The target is a cytoplasmic protein from Micromonospora, possibly a single domain of it. Its binding site combines a helical surface with neighbouring strands and loops.

Target sequence: MATFDEWLTAYDVVYRALPATSDLACPNCGHRTLRIVFTARPAAAEGYVSFWCDTCLEGIYVSRAPVPPGVTARSTDEPSEERNRGIPDYRLVT

Starting antibody Fv: VH: QVQLVQSGAEVKKPGASVKVSCKASGYTFTYYDMNWMRQAPGQGLEWMGWIYTLSGTGTYADKFQGRVTFTLDTSISTAYMELSRLRSDDTAVYYCARPARLSHRYLDYWGQGTLVTVSS VL: DVVMTQSPLSLPVTLGQPASISCRSSQSVVDGLGDTQLHWYLQKPGQSPQLLIYLASNRASGVPDRFSGSGSGTDFTLKISRVEAEDVGVYYCMQADVSTDTFGQGTKLEIK

The two are predicted to dock like this:
Amino acid sequence: MATFDEWLTAYDVVYRALPATSDLACPNCGHRTLRIVFTARPAAAEGYVSFWCDTCLEGIYVSRAPVPPGVTARSTDEPSEERNRGIPDYRLVT
Amino acid sequence: QVQLVQSGAEVKKPGASVKVSCKASGYTFTYYDMNWMRQAPGQGLEWMGWIYTLSGTGTYADKFQGRVTFTLDTSISTAYMELSRLRSDDTAVYYCARPARLSHRYLDYWGQGTLVTVSS
Amino acid sequence: DVVMTQSPLSLPVTLGQPASISCRSSQSVVDGLGDTQLHWYLQKPGQSPQLLIYLASNRASGVPDRFSGSGSGTDFTLKISRVEAEDVGVYYCMQADVSTDTFGQGTKLEIK
């Protein structure tokens, strides 16, 4: 099982590349199915981040991060079903 | 062991600036945010803002917007808070603090505090 | 901004007796994961603040079980079942929004 710090290392690589897509292997399972979603208040410069692997369904949550230029964040004003669309109930690594 | 060690006490005149340092050890510096608070004598804690250590992007409480700047030197695992155009009511103990994890917002590790006295 | 209101602001207590501190937020403090971002800190005389309770009800490492946190929505309570001399200090609740943190005014606990 990948540790929280191993997940942060992967997050670091993906975050720095945004808005470009990354072809990085999951730190836990090795599949190239990492996903990242930002959620923020409208017009806010910061949001929270869901970062997970679509194959092994593990990931982390980053409680606040600046939204990179060129990245579209979901709105906290949307109902939870809309702002969580496409985000599976992945196991939160802590 | 996680440690946050702050620079020593400062005495400043009104109109000056002060820069407080917060040196981190015992963990990977860019994996965790740094938060800044202050506490005037006999008063409560006041959050000043935070810096995202991965990008160096600061977010500032409205009260301090335009007067405070957060910076980093990642090569020595150190965060800085600079407050400009000081007034006597900026006299306070200034704290840095780190969350338990980047996934959390509660502040588990605190620096020892830095007294800044602003007097004419 | 979220306003955090503590009561009482001053709390004299007899050693061995229970104590209770209230914290009220002006709006919900539940985050995008459904966690209640309400935390309690103790600042002992001459010391930096220390984390006591996180996410409304979880004790931080090393915190004795005589401390408990509870509450939901906008109303939160910190309880000490039996006050000891080492519990003297100022207690702060804090909410943590994605953009801002807000402390309550503090509750000074003293042994009478």
């Amino acid at each position: 099982m990948a540790t929280f710090d191993e997940w942060l290392t992967a997050y670091d690589v993906v975050y720095r590349a945004l808005p470009a897509t990354s072809d990085l292997a999951c730190p836990n399972c090795g599949h190239r199915t990492l996903r990242i979603v930002f959620t923020a208040r409208p017009a806010a410069a910061e949001g929270y981040v869901s970062f997970w692997c679509d194959t092994c369904l593990e990931g982390i949550y980053v409680s606040r991060a600046p939204v990179p230029p060129g990245v579209t964040a979901r709105s906290t004003d949307e109902p939870s079903e809309e702002r969580n669309r496409g985000i599976p109930d992945y196991r939160l690594v802590t | 062991q996680v440690q946050l060690v702050q620079s020593g006490a400062e005495v400043k005149k009104p109109g000056a600036s002060v820069k407080v340092s917060c040196k981190a050890s015992g963990y990977t510096f860019t994996y965790y945010d740094m938060n800044w608070m202050r506490q005037a004598p006999g008063q409560g804690l006041e959050w000043m803002g935070w810096i995202y250590t991965l990008s160096g992007t600061g977010t500032y409480a409205d009260k301090f917007q335009g007067r405070v700047t957060f910076t980093l030197d990642t090569s020595i695992s150190t965060a800085y808070m600079e407050l400009s155009r000081l007034r006597s009511d900026d006299t306070a103990v200034y704290y840095c603090a780190r969350p338990a994890r980047l996934s959390h917002r509660y502040l588990d590790y605190w620096g020892q505090g830095t007294l800044v006295t602003v007097s004419s | 901004d979220v306003v955090m209101t503590q009561s009482p602001l001053s709390l004299p207590v007899t050693l061995g007796q229970p104590a209770s501190i209230s914290c009220r937020s002006s709006q919900s403090v539940v985050d995008g994961l459904g966690d209640t971002q309400l935390h309690w800190y103790l600042q002992k005389p001459g010391q930096s603040p220390q984390l006591l309770i996180y996410l409304a009800s979880n004790r931080a490492s090393g915190v004795p079980d005589r401390f408990s946190g509870s509450g939901s929505g906008t109303d939160f309570t910190l309880k000490i079942s039996r006050v000891e001399a080492e519990d003297v200090g100022v207690y702060y609740c804090m909410q943590a929004d994605v953009s801002t943190d807000t402390f309550g005014q503090g509750t000074k606990l003293e042994i009478k």

All structures and binding outcomes here were computed, not measured. Antibody residues carry H: or L: for the heavy or light chain, target residues have no prefix, and numbering is sequential along each chain.

In the starting model, CDR-H1 and CDR-H2 lay against helical residues from D5 to R16, while CDR-H3 paired with the backbone of S63. CDR-L3 met the charged loop residues R41, E46 and R64. This design was the first running best.

## Candidate 1: H:R105

The mutation was R to A at position H:105 in CDR-H3. The arginine had hydrogen-bonded to the S63 backbone and packed against S63 and the like-charged R64. The change was predicted to be neutral for binding and was not kept. Alanine only grazed S63, while L:G32 gained a backbone hydrogen bond to Y61. Relief of charge repulsion may have offset the lost contacts.

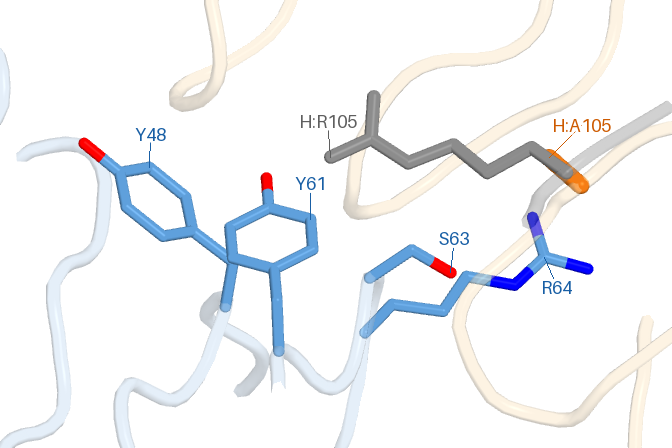
R to A at H:105 near Y48, Y61, S63 and R64, with the old side chain gray, the new one orange and target residues blue. Only one of the repeated predictions is pictured each time, with dashes for its possible hydrogen bonds; some don't hold up in repeat predictions, and the text doesn't count them.

## Candidate 2: H:D33

D to K at position H:33 reversed a CDR-H1 charge at the fringe of R64. The computed consequence was a loss in binding. Lysine lay against R64, probably repelling it, and H:Y52 shifted from Y11 and Y15 toward E46 and R64.

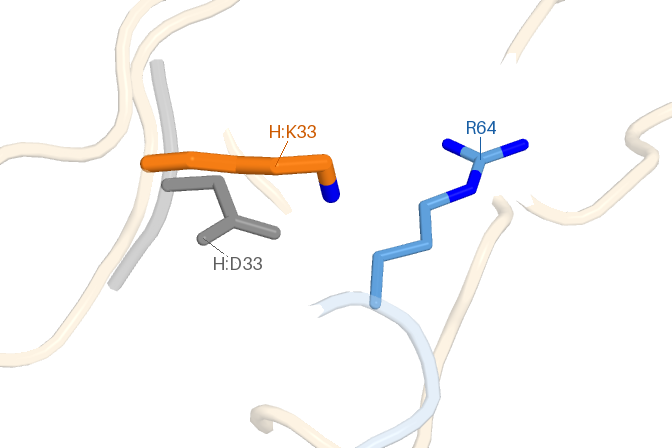
D to K at H:33, beside R64.

## Candidate 3: H:T59, H:S103 and L:D31

This combined T to W at position H:59, S to Y at H:103 and D to I at L:31. The threonine had hydrogen-bonded to E46, the serine had touched F4 and Y61, and the aspartate had brushed Y61. We'd expect weaker binding than the running best's.

Tryptophan rested on A45 and E46 without the hydrogen bond, tyrosine on Y61 and L92, and isoleucine on Y61. Meanwhile H:L102 left L8 and V62 for T94. The added bulk may have disturbed better contacts than it made, though no single mutation could be blamed.

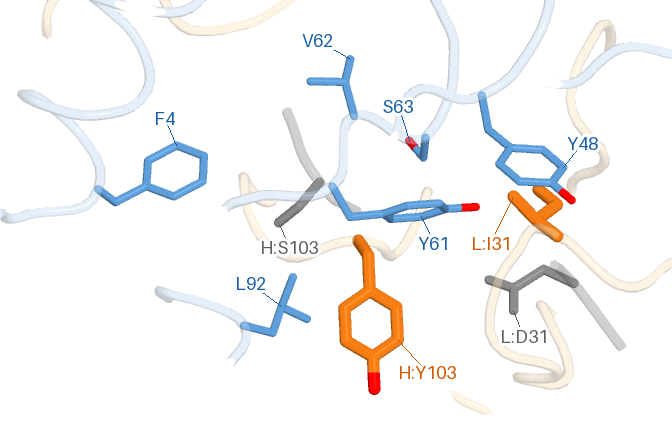
S to Y at H:103 and D to I at L:31, with F4, Y61 and L92.

## Candidate 4: H:Y52, H:T59 and L:D101

Here Y to R at position H:52 joined T to A at H:59 and D to Q at L:101. The CDR-H2 tyrosine had hydrogen-bonded to Y11 and packed against Y15, A65 and P66. The threonine had bonded to E46, and the aspartate had formed a salt bridge with R64. The variant was modelled as a far weaker binder. Its pose was too uncertain to read, but removing an aromatic anchor and two polar partners together was a plausible cause.

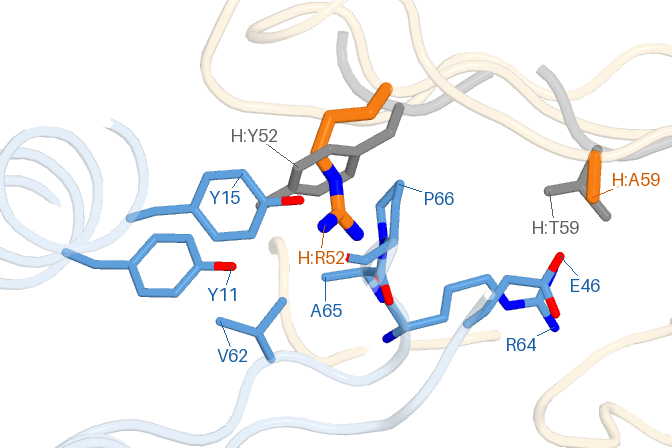
Y to R at H:52 and T to A at H:59, laid onto the earlier pose near Y11, Y15, E46 and P66.

## Candidate 5: H:Y52

Y to L at position H:52 changed only the residue contacting Y11, Y15, A65 and P66. It was predicted to be strongly unfavorable, and the complex could not be placed reliably. Leucine is hydrophobic but has neither a flat ring nor a hydroxyl, so this patch probably needed more than a greasy side chain.

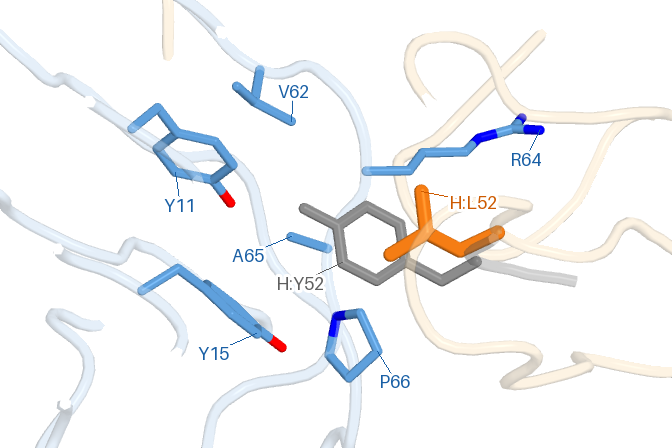
Y to L at H:52, with Y11, Y15, A65 and P66.

## Candidate 6: H:Y52, H:L102 and H:S103

Y to L at position H:52 returned with L to F at H:102 and S to I at H:103. Beyond the tyrosine's patch, H:L102 had contacted L8, V62 and S63, and H:S103 had met F4 and Y61. The computed result was a large loss, with no trustworthy pose. Since the H:52 mutation had done that alone, this said little about the other two.

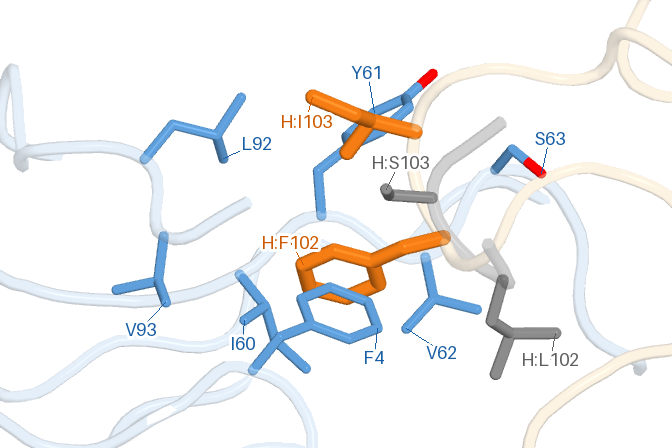
L to F at H:102 and S to I at H:103, laid onto the earlier pose near F4, Y61, V62 and S63.

## Candidate 7: H:P99

P to I at position H:99 altered a CDR-H3 residue with no steady hold on the target. We'd expect stronger binding, and this became the running best.

Isoleucine made no steady contact either. Elsewhere, L:G32 gained a backbone hydrogen bond to Y61 and L:V98 packed against R41 and Y48, while H:S103 left F4 and L:S99 lost its bond to R41. H:R105 still bonded to S63, though no longer to its backbone. Proline restricts the main chain, so replacing it may have let the loops settle differently.

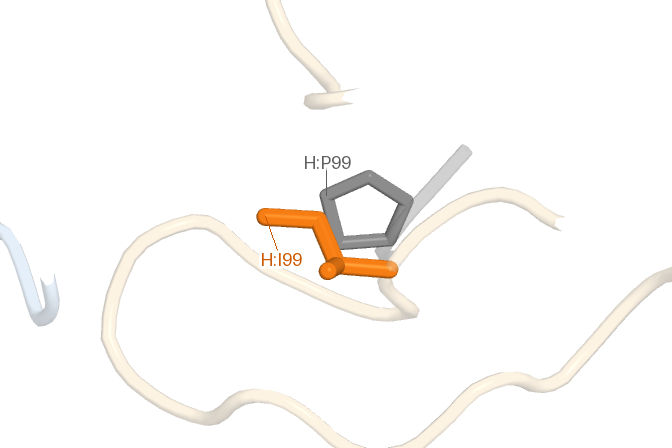
P to I at H:99, with no target residue near enough to draw.

## Candidate 8: H:R105

On the new background, R to K at position H:105 replaced the arginine that bonded to S63 and lay against R64. This was a much weaker binder in the prediction. Lysine kept the packing but lost the hydrogen bond, and L:G32 lost its bond to Y61. Alanine had been tolerated on the earlier background, so perhaps a positive charge near R64 was costly unless hydrogen bonding repaid it.

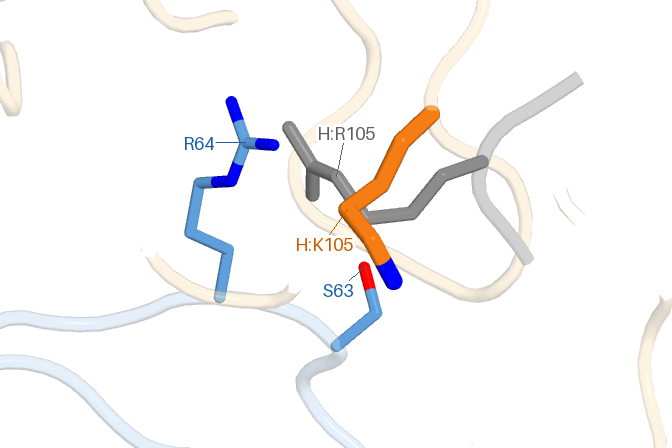
R to K at H:105, beside S63 and R64.

## Candidate 9: H:L102

L to V at position H:102 shortened a side chain now resting on F4 and V62. The mutation was predicted to be unfavorable. Valine preserved the backbone bonds to S63 and the F4 contact but no longer reached V62, suggesting a less well filled hydrophobic patch in this setting.

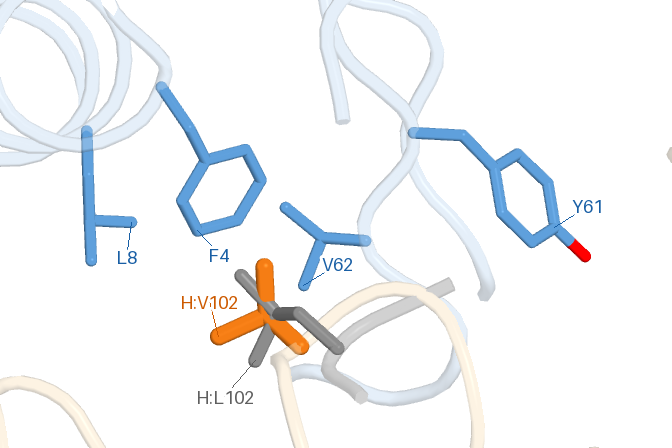
L to V at H:102, with F4, L8, Y61 and V62.

## Candidate 10: H:I99, H:R101 and L:G32

The mutations were I to L at position H:99, R to N at H:101 and G to A at L:32. The isoleucine had no steady contact, the arginine had skimmed T94, and the glycine backbone had bonded to Y61. Together they gave a computed loss.

Leucine also lacked steady contact, asparagine met F4, and alanine touched Y48 without the Y61 bond. Packing by H:S103 on Y61 and by L:V98 on R41 and Y48 disappeared, which may explain the loss without identifying the mutation responsible.

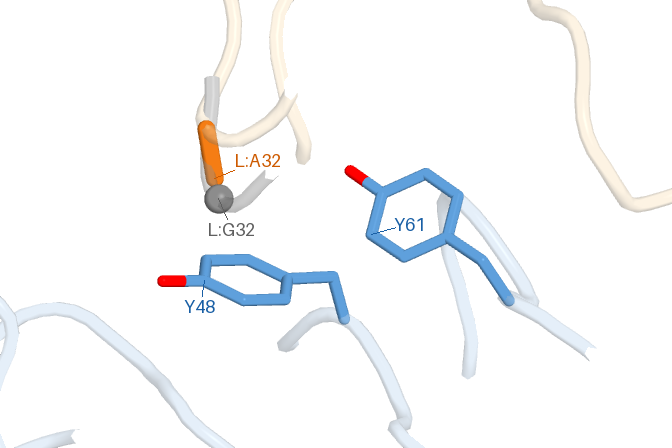
G to A at L:32, near Y48 and Y61.

## Candidate 11: H:S103, H:R105 and L:V98

S to K at position H:103 came with R to K at H:105 and V to I at L:98. The serine had touched Y61, the arginine S63 and R64, and the valine R41, G47, Y48 and R64. We'd expect far weaker binding than the running best's. H:K103 additionally reached L92, L:I98 traded R41 for E46, and H:K105 again lacked the S63 bond. Given candidate 8, that last mutation could have been enough.

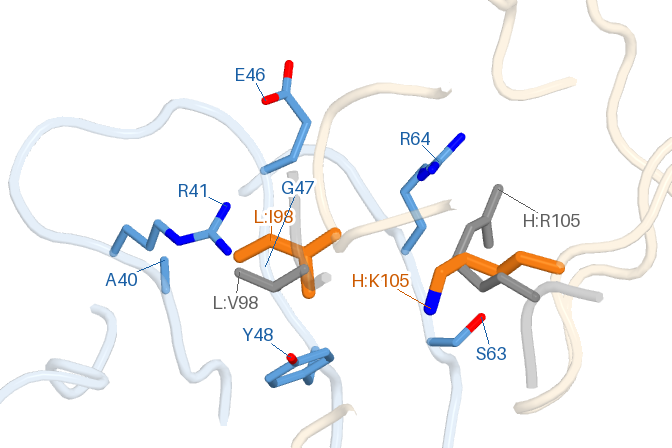
V to I at L:98 and R to K at H:105, with R41, E46, Y48, S63 and R64.

## Candidate 12: L:D97

D to T at position L:97 replaced a CDR-L3 residue that formed a salt bridge with R41 and a backbone hydrogen bond to R64. The variant was modelled as a far weaker binder, without a dependable pose. Threonine is polar but uncharged, which pointed to the missing salt bridge.

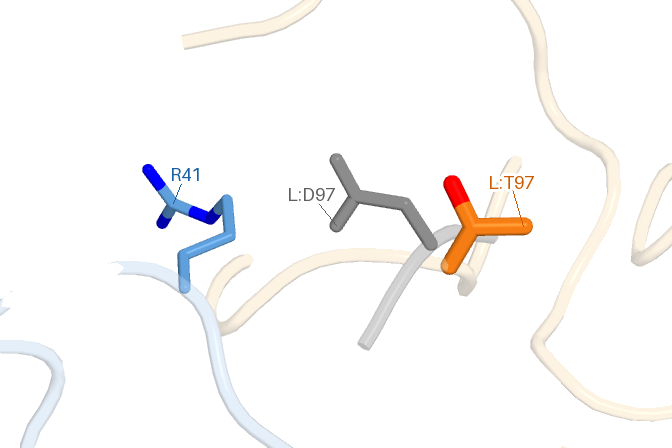
D to T at L:97, beside R41.

## Candidate 13: H:W50, H:H104 and L:A96

This combined W to Y at position H:50, H to N at H:104 and A to D at L:96. The tryptophan had packed against R64, while the histidine and alanine had grazed S63 and R64, respectively. The set was predicted to be strongly unfavorable. Each replacement kept much the same contacts, and L:V98 moved from R41 to E46. The contacts did not explain so large a loss.

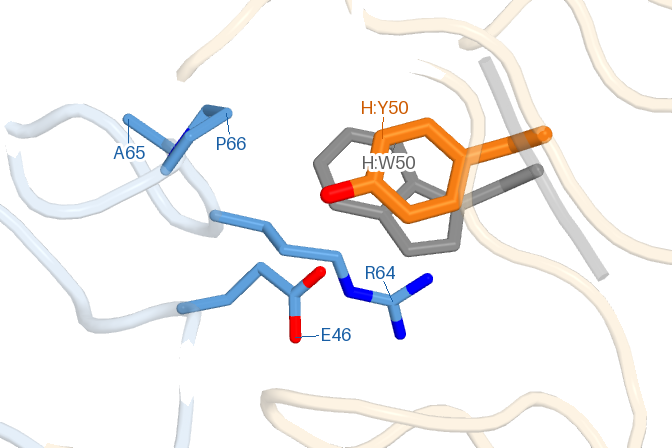
W to Y at H:50, with E46, R64, A65 and P66.

## Candidate 14: L:G32

G to A at position L:32, now alone, added a methyl where the CDR-L1 backbone bonded to Y61. It made essentially no computed difference and was not kept. Alanine packed against Y48 and Y61, perhaps making up for the hydrogen bond it lost. Candidate 10's loss therefore probably involved its heavy-chain mutations.

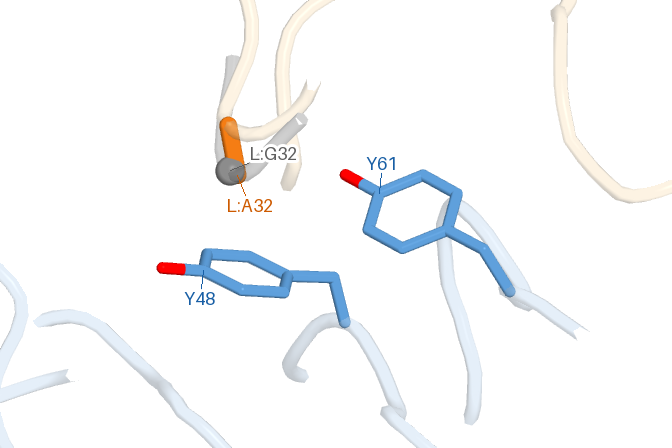
G to A at L:32, beside Y48 and Y61.

## Candidate 15: L:D97

D to G at position L:97 removed the side chain paired with R41. We'd expect much weaker binding. Glycine only brushed R64, and L:V98 left R41 and G47, although L:A96 and L:S99 gained backbone bonds to R64. Taken with threonine, this suggested that the carboxylate itself mattered.

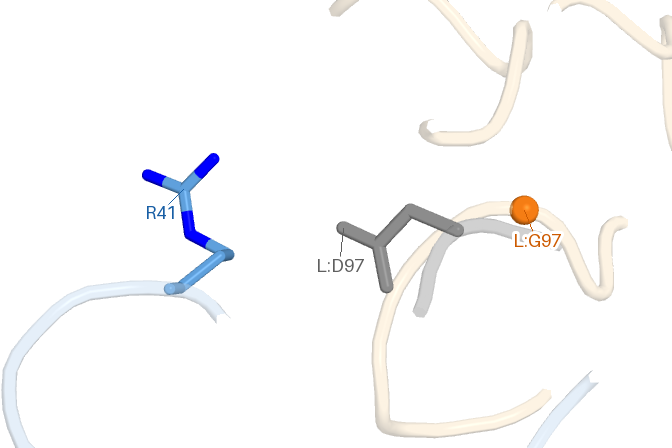
D to G at L:97, beside R41.

## Candidate 16: H:Y31, H:D33 and H:L102

Y to R at position H:31 came with D to N at H:33 and L to V at H:102. The tyrosine had rested on D5 and L8, the aspartate had grazed R64, and the leucine had packed against F4 and V62. This was the stronger binder in the prediction and became the running best.

Arginine kept L8, hydrogen-bonded to T9 and formed a salt bridge with D12, while asparagine made no steady contact. Valine held the S63 backbone bonds and this time reached F4, L8 and V62. Since valine alone had been unfavorable, the CDR-H1 mutations probably made the difference. The salt bridge was an attractive explanation, but the arginine was never tested alone.

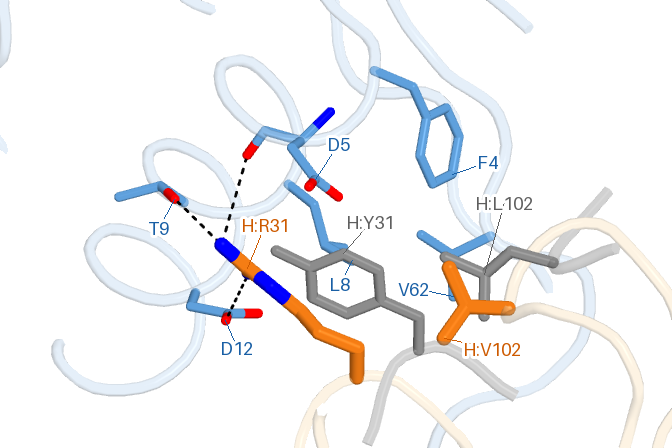
L to V at H:102 and Y to R at H:31, with F4, L8, T9, D12 and V62.

## What the target wants

Candidate 16 was the overall best, with far better predicted binding than the start. It carried H:R31, H:N33, H:I99 and H:V102.

Final sequence: VH: QVQLVQSGAEVKKPGASVKVSCKASGYTFTRYNMNWMRQAPGQGLEWMGWIYTLSGTGTYADKFQGRVTFTLDTSISTAYMELSRLRSDDTAVYYCARIARVSHRYLDYWGQGTLVTVSS VL: DVVMTQSPLSLPVTLGQPASISCRSSQSVVDGLGDTQLHWYLQKPGQSPQLLIYLASNRASGVPDRFSGSGSGTDFTLKISRVEAEDVGVYYCMQADVSTDTFGQGTKLEIK

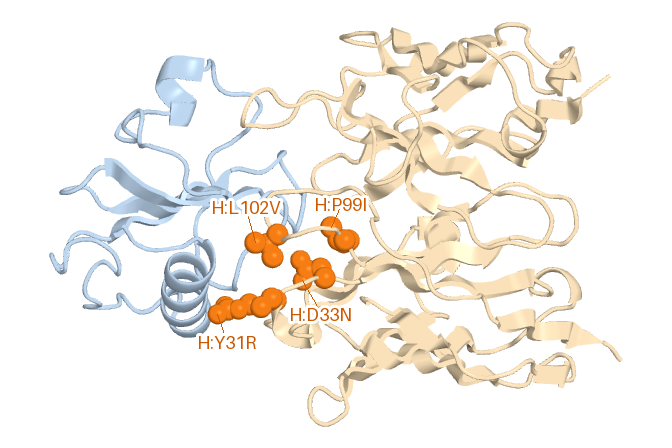
The whole final complex, with the target pale blue, the binder pale orange and side chains that differ from the start as orange spheres.

The predictions most clearly favor tyrosine at H:52, against Y11, Y15, A65 and P66, and aspartate at L:97, opposite R41. They also favor an aliphatic residue at H:102 that reaches V62 while its backbone pairs with S63, and isoleucine over proline at H:99. Arginine at H:31 appears to suit D12, and H:W50 and L:D101 appear to suit R64, though these were changed only in combinations.

The predictions argue against lysine at H:33 or H:105, both near R64, against leucine at H:52, and against removing the charge at L:97. They gave no reward for extra bulk that came at the expense of existing hydrogen bonds and packing.